# Design review: a nanobody against a four-helix bundle copper-binding protein

The target was a four-helix bundle copper-binding protein from Acetobacteraceae. The site covered a charged helical face and the loop near its C-terminus.

Target sequence: MSGEVQRRIRTCLECHRACLRAAVADLGRRDLEAAAPLARAILDCSQTCLIAADFITRMPSLSAELCAACAAACEACAEHCRRIAGDLPGMQECAEDCRRCADICRGTVPTGRSGGAVS

Starting nanobody (VHH): QVQLAETGGGLVQPGGARTLSCAASESIFRRAYQGWYRQAPGKPRELVAEISKYDSTIYGDSLKGRFTISRDNAANTVNLQMNNLAPEDTALYYCNADVYEDGRSKDYWGQGTQVTVSS

In silico complex, binder last:
Amino acid sequence: MSGEVQRRIRTCLECHRACLRAAVADLGRRDLEAAAPLARAILDCSQTCLIAADFITRMPSLSAELCAACAAACEACAEHCRRIAGDLPGMQECAEDCRRCADICRGTVPTGRSGGAVS
Amino acid sequence: QVQLAETGGGLVQPGGARTLSCAASESIFRRAYQGWYRQAPGKPRELVAEISKYDSTIYGDSLKGRFTISRDNAANTVNLQMNNLAPEDTALYYCNADVYEDGRSKDYWGQGTQVTVSS
């Protein structure tokens, strides 16, 4: 299994775990209106990242549909986490992890810089 | 501005061991996914090992469990323990840190440290 495939699996699993931690941190909130949208975004991101990791483990590439779903869920989660990051310090870290996962799902890292090749 | 500093390179006999160390600022160390890469003459740079800010590791395909990456939180260093070195491990070894800043992944690279295994 290549290092790139291992990195994609790791990133998805760490995003999944970060979402679970964010969900636990959110349980302490008193603002029910803000909590509901974040809880949905977290659960969507957590589940799609776990599914993505499973698919990449069995088949090193993701289908276009699964990539789009995972990236969209991760972006929504990252945006919600970022909005409340000033109130809950761990949310900035979650937002960063979700953003990293969205980028991995899209394959948006430029090929010219990928892998650290020096020519 | 020096962001990452590698140490521990040098000449090693076949079958020998060596530990490379990468020092980073606290702000980079706490947030970064860090790794070691190597480049032998005439070859592209390849992944040796990565470690996430959560201590999750990945390794390059060719290492066969001979190398171990770890984090030292007290020293803010990422260390690469290399065992059973062979001439094919001769390369310039680079430390890398991947940090999310301004909504994008940013790579920081050290200058590299040479490991030479006598033939």
């Amino acid at each position: 299994m290549s290092g790139e495939v291992q990195r994609r699996i790791r990133t998805c699993l760490e995003c999944h775990r970060a979402c679970l931690r964010a969900a636990v941190a959110d349980l302490g909130r008193r603002d029910l209106e803000a909590a509901a949208p974040l809880a949905r975004a977290i659960l969507d991101c957590s589940q799609t990242c776990l599914i993505a990791a499973d698919f990449i483990t069995r088949m090193p590439s993701l289908s276009a549909e699964l990539c789009a779903a995972c990236a969209a869920a991760c972006e929504a989660c990252a945006e919600h986490c970022r909005r409340i990051a000033g109130d809950l310090p761990g949310m900035q870290e979650c937002a960063e992890d979700c953003r990293r996962c969205a980028d991995i799902c899209r394959g948006t890292v430029p090929t010219g810089r990928s892998g650290g090749a020096v020519s | 501005q020096v962001q990452l500093a590698e140490t521990g390179g040098g000449l090693v006999q076949p079958g020998g061991a060596r530990t490379l160390s990468c020092a980073a600022s606290e702000s980079i160390f706490r947030r970064a996914y860090q790794g070691w890469y190597r480049q032998a003459p005439g070859k592209p740079r390849e992944l040796v090992a990565e470690i996430s800010k959560y201590d999750s590791t990945i390794y390059g395909d060719s290492l066969k469990g001979r190398f171990t990456i770890s984090r030292d939180n007290a020293a803010n260093t990422v260390n690469l323990q290399m065992n059973n070195l062979a001439p094919e491990d001769t390369a310039l070894y680079y430390c890398n840190a991947d940090v999310y800043e301004d909504g994008r992944s940013k790579d920081y690279w050290g200058q590299g440290t040479q490991v030479t295994v006598s033939s």

All structures and binding outcomes were computed, not measured. Residues were numbered sequentially along each chain, not by an antibody scheme. On the target, R7, R10 and E14 lay on one helix, and E96, D97, R99, R100 and D103 on another. Each step mutated the baseline, meaning the best nanobody up to that point.

## CDR3 and the helix around target R100

Step 1, Y100->F, improved predicted affinity over the starting design. The CDR3 tyrosine had rested against target E96, R99 and R100 and hydrogen-bonded to target D103. Phenylalanine kept the packing without that bond, suggesting that a nonpolar surface against these long side chains was enough. Binder Y37 also gained a hydrogen bond to target R7. The mutation was carried forward.

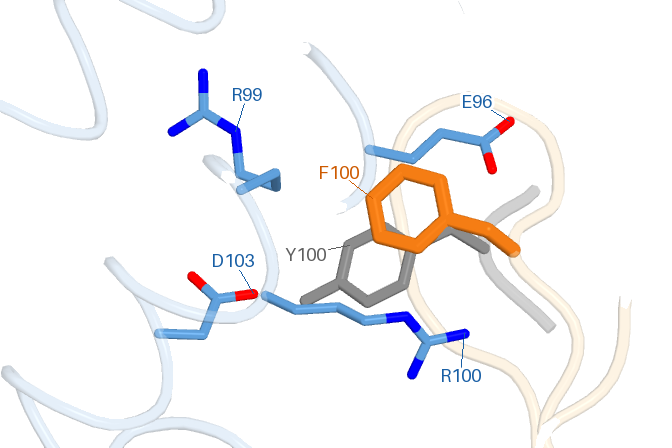
Y100->F, with the old side chain in gray, the new one in orange, and target E96, R99, R100 and D103 in blue. Only one of the repeated predictions is pictured each time, with dashes for its possible hydrogen bonds; the text follows the consensus of the predictions, so the two can differ.

In step 2, predicted binding with S105->R improved. The CDR3 serine had only grazed target R100. Arginine reached further, forming a salt bridge with target D103, packing against target P110 and hydrogen-bonding to the backbone of target T108 and T111. The pose shifted, and these gains apparently outweighed both the like charge of target R100 and the loss of binder Y37's new bond. R105 joined the baseline.

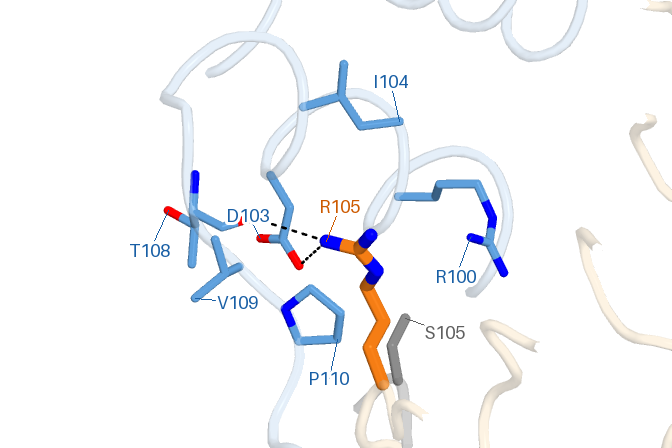
S105->R beside target R100, D103, T108 and P110.

## CDR1 position 33 and the CDR3 contacts

In step 3, predicted affinity for the Y33->A variant went down sharply. The CDR1 tyrosine had spanned both helices, lying against target R10, E14 and R100 and hydrogen-bonding to that glutamate. Alanine was too short to fill this space, and new contacts elsewhere with target R113 evidently did not compensate. Y33 stayed.

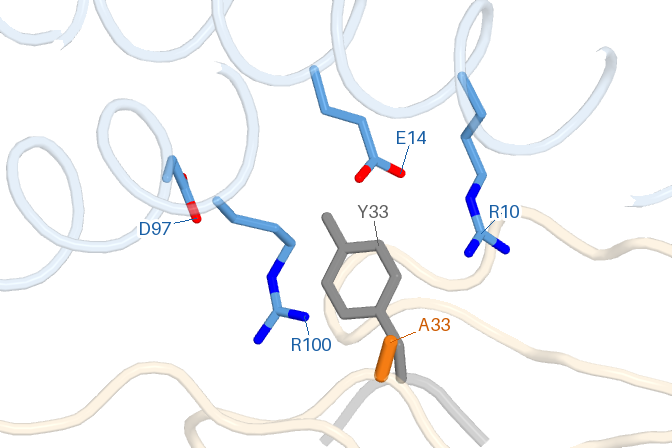
Y33->A among target R10, E14, D97 and R100.

Step 4, Y33->K, left modelled affinity far below the baseline. Lysine gave up the ring's packing and hydrogen bond and put a positive charge near target R7, R10 and R100. The pose moved, with repulsion probably adding to the cost, and the mutation was dropped.

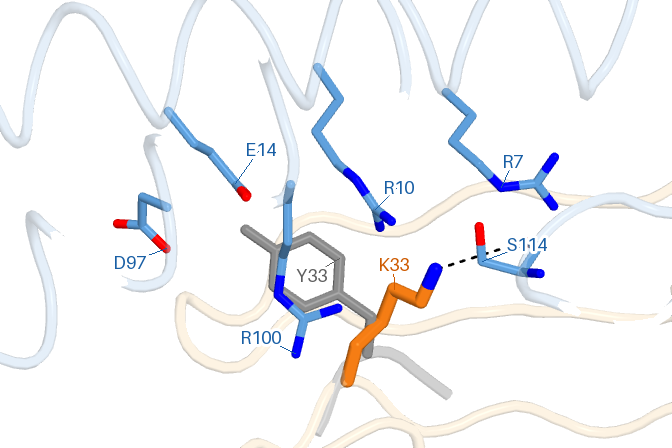
Y33->K with target R7, R10, E14 and R100.

In step 5, computed binding with R105->I + D107->G + Y108->W, all in CDR3, worsened. Isoleucine touched target R100 and P110 but lost the salt bridge to target D103 and the bonds to the loop. Glycine lost the aspartate's backbone bond to target T111, and neither residue at binder position 108 made steady contact. The missing polar contacts were a plausible cause, though no mutation was isolated. None was kept.

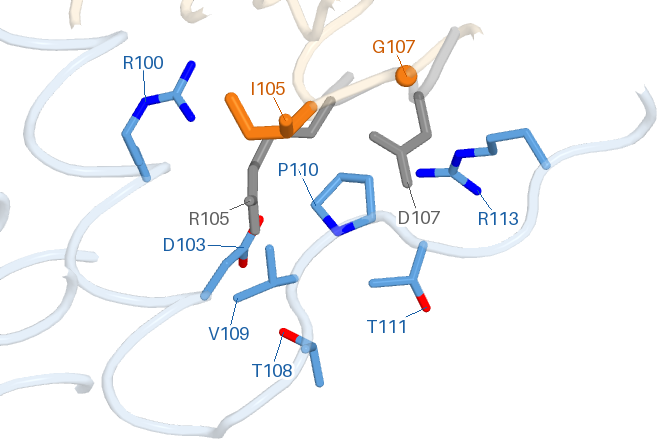
R105->I + D107->G near target R100, D103, P110 and T111.

In step 6, predicted affinity for Y33->K + F100->W + R105->A fell steeply. Lysine again sat among the target's arginines, alanine gave up the links to target D103 and the loop, and the pose shifted. Tryptophan covered the same target residues as phenylalanine. Since Y33->K alone had caused a large drop, this discarded set said little about the other mutations.

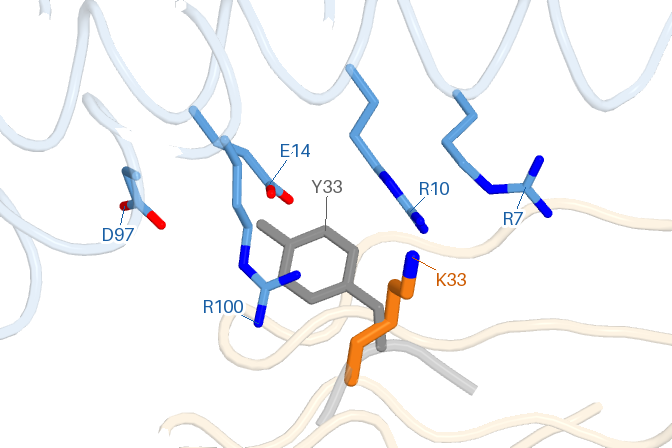
Y33->K amid target R7, R10, E14, D97 and R100.

## CDR3 position 98 and the aromatic contacts

Step 7, D98->L, greatly diminished expected affinity against the baseline. The CDR3 aspartate had held target R100 through a salt bridge and a backbone hydrogen bond. Leucine, similar in shape but nonpolar, found no stable contact, and in the altered pose binder Y33 no longer packed against target E14. D98, which appeared to anchor the interface, was retained.

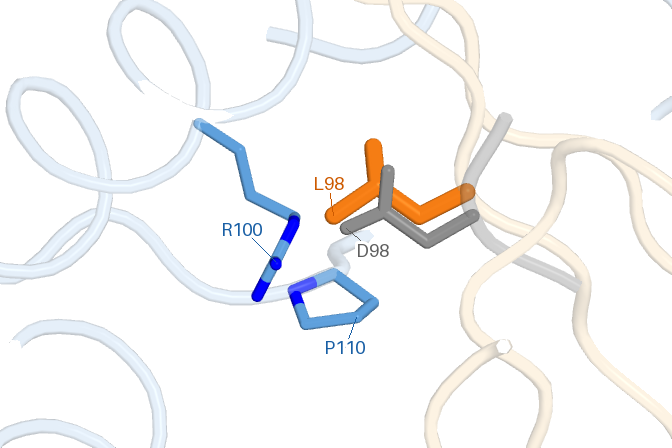
D98->L beside target R100 and P110.

In step 8, modelled binding with Y54->I + D98->E + V99->Y weakened. In CDR2, Y54 had hydrogen-bonded to target R21, E93 and D97, whereas isoleucine offered only packing against target E14 and R17. Glutamate preserved the salt bridge to target R100, and binder position 99 went from marginal contact to nothing steady. Either the lost hydrogen bonds or the longer acid might have explained the result and the shift in pose. The baseline stood.

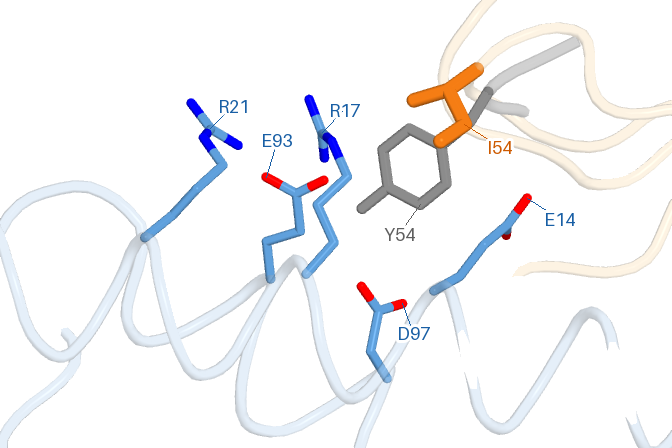
Y54->I with target E14, R17, R21, E93 and D97.

In step 9, predicted affinity for Y33->N + Y54->W + F100->V went down. Asparagine reached target R100 but not target R10 or E14. Tryptophan kept a hydrogen bond to target D97 while losing those to target R21 and E93, and valine preserved the phenylalanine's packing partners. The contacts pointed toward binder positions 33 and 54 without separating them, and the set was rejected.

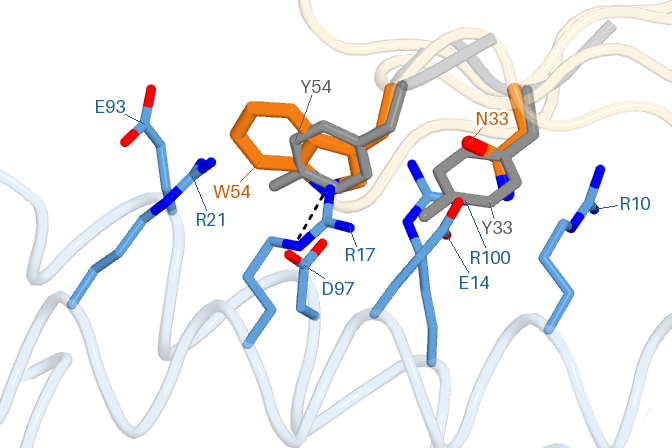
Y33->N + Y54->W among target R10, E14, R21, E93, D97 and R100.

## Charged contacts along the helices and loop

Step 10, R105->Y, lowered computed affinity relative to the baseline. Tyrosine leaned on target R100 but replaced neither the salt bridge to target D103 nor the loop contacts, and the pose changed. Removing the like-charge pairing with target R100 seemed not to repay those losses, so arginine remained.

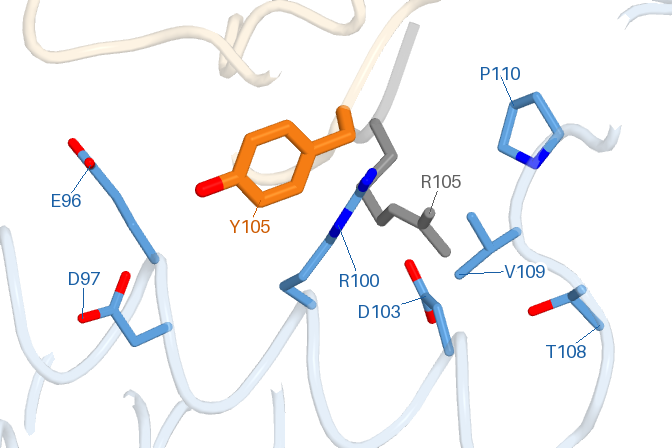
R105->Y near target R100, D103, T108 and P110.

In step 11, predicted binding with D98->N worsened greatly. Asparagine still hydrogen-bonded to target R100 but could not form the salt bridge. The pose shifted, and binder R105 lost its salt bridge to target D103 too. Because the amide nearly matched aspartate in size, this was the clearest sign that the charge itself mattered. D98 stayed.

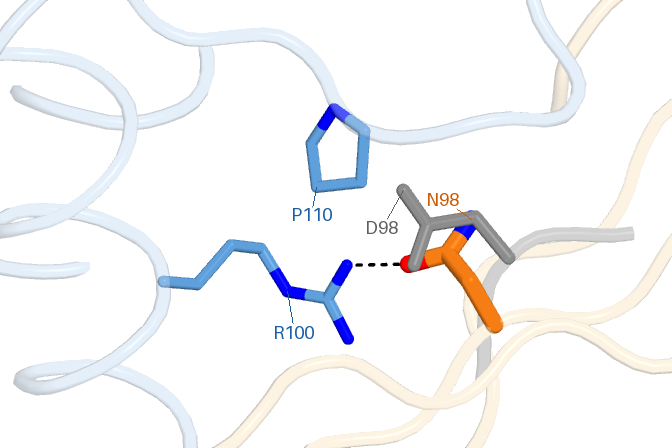
D98->N beside target R100 and P110.

In step 12, predicted affinity for the D107->Y variant stayed about the same. Tyrosine kept the contact with target P110 and traded the backbone bond to target T111 for packing against target A117. Binder R105 also lost its hold on target T108 and P110, suggesting that the loop contacts were partly interchangeable. The mutation was not adopted.

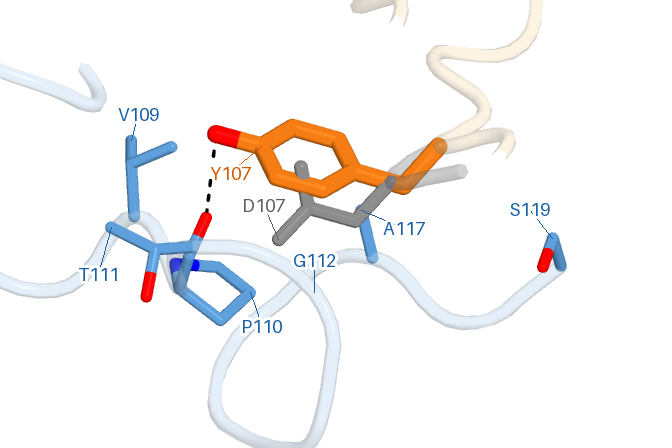
D107->Y with target P110, T111 and A117.

Step 13, E50->Q, cut modelled affinity far below the baseline. The CDR2 glutamate had formed salt bridges with target R7 and R10, while glutamine only packed against and hydrogen-bonded to the latter. The pose moved and binder R105 lost contacts. As at binder position 98, a neutral amide seemed a poor substitute for an acid facing arginine, and E50 was kept.

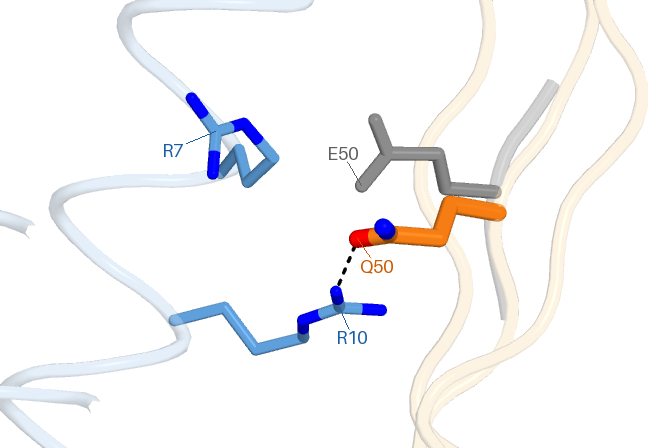
E50->Q beside target R7 and R10.

In step 14, computed binding with D98->Y was much worse. The variant could not be placed reliably on the target, so its contacts could not explain the result. Losing the charge that paired with target R100 would fit the earlier substitutions here. The baseline was unchanged.

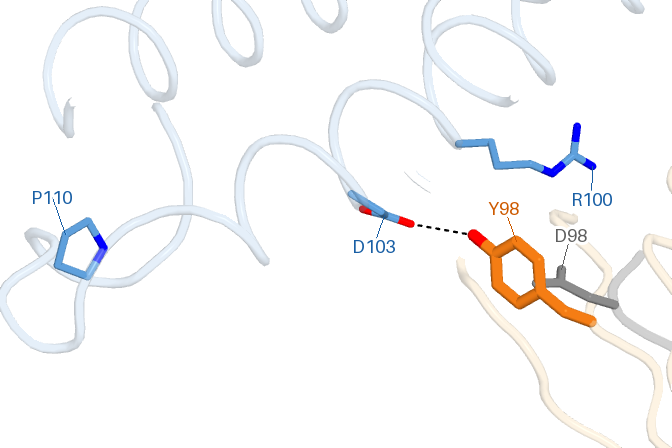
D98->Y with target R100, D103 and P110.

## CDR2 near target R10, and the CDR3 face

In step 15, predicted affinity for S56->T + T57->A + K106->Y went up. In CDR2, threonine kept the serine's packing and backbone hydrogen bond with target R10, which binder position 57 only brushed before and after. In CDR3, tyrosine settled against target T111, which lysine had scarcely reached. Binder E50 gained packing and a backbone bond with target R10, and binder Y37 regained its bond to target R7. A closer fit at either end might have helped, but no single mutation could be credited. All three entered the baseline.

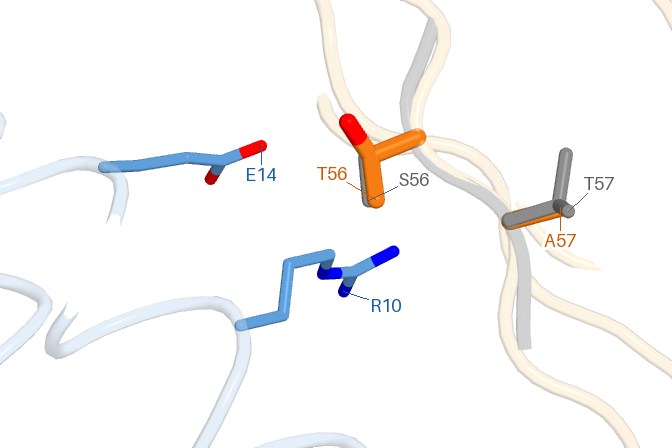
S56->T + T57->A near target R10 and E14.

Step 16, A57->P, roughly retained the new baseline's predicted affinity. Like alanine, proline made only glancing contact with target R10, and its more rigid backbone appeared to be tolerated. Alanine was kept.

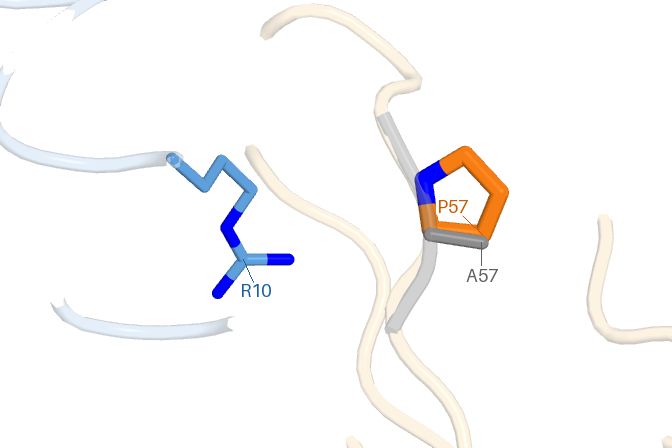
A57->P beside target R10.

In step 17, modelled binding with F100->V held about level. Valine lay against target E96, R99 and R100 as phenylalanine had, while binder K53 gained a salt bridge to target E96. A ring therefore seemed unnecessary here, which also made valine a less likely cause of the decline in step 9. F100 remained.

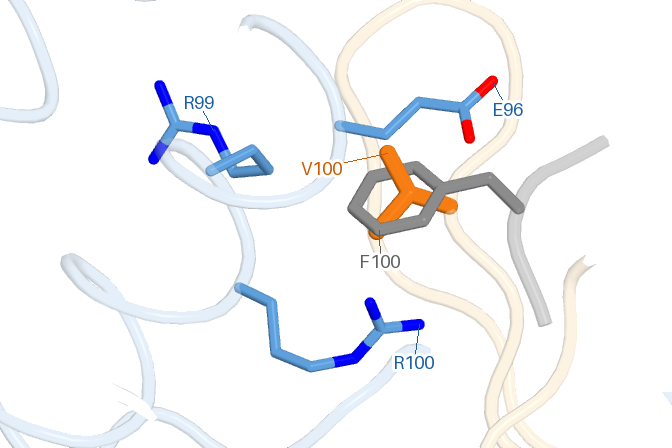
F100->V against target E96, R99 and R100.

In step 18, expected affinity for the I58->V variant was essentially unchanged. The shorter CDR2 side chain still reached target Q6, R7 and R10, and binder L47 came into contact with target R7. Either branched residue apparently sufficed, and the baseline kept isoleucine.

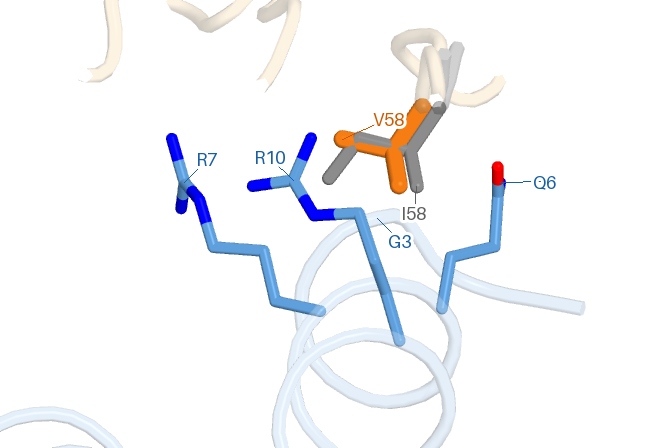
I58->V with target Q6, R7 and R10.

Step 19, R105->Y on the updated baseline, sharply reduced predicted affinity. This time tyrosine packed against target R100, V109 and P110 and hydrogen-bonded to target D103, but it again lacked the salt bridge and the bonds to the loop backbone. As the pose shifted, binder Y33 lost its packing against target E14. A neutral contact with target D103 appeared insufficient, and R105 was retained.

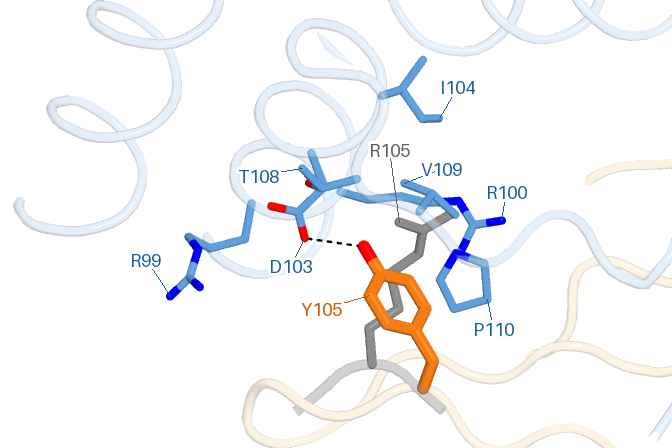
R105->Y among target R100, D103, T108, V109 and P110.

## The interface as a whole

The best design came from step 15 and carried S56->T + T57->A + Y100->F + S105->R + K106->Y. It was predicted to bind far better than the starting nanobody, with a confidently modelled interface.

Final sequence: QVQLAETGGGLVQPGGARTLSCAASESIFRRAYQGWYRQAPGKPRELVAEISKYDTAIYGDSLKGRFTISRDNAANTVNLQMNNLAPEDTALYYCNADVFEDGRRYDYWGQGTQVTVSS

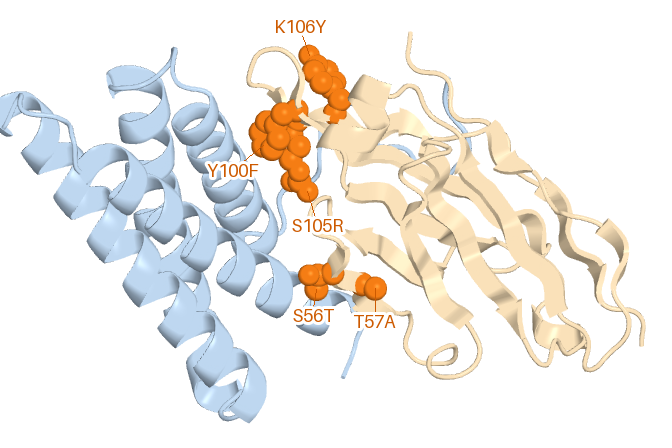
The final complex, with the target in pale blue, the binder in pale orange and side chains that differ from the start as orange spheres.

The predictions favored complementary charges: binder E50 against target R7 and R10, binder D98 against target R100, and binder R105 reaching target D103 and the adjoining loop. They also favored a tyrosine at binder position 33, spanning the helices and bonding to target E14. Support for binder Y54, and for T56, A57 and Y106, came only from combined mutations.

Binder position 100 suited a nonpolar side chain, either phenylalanine or valine. Position 58 accepted isoleucine or valine, 57 tolerated proline, and 107 tolerated tyrosine. The predictions argued against neutralizing binder E50 or D98, even with the matching amide, against a small or positive residue at position 33, and against trading R105 for an uncharged side chain.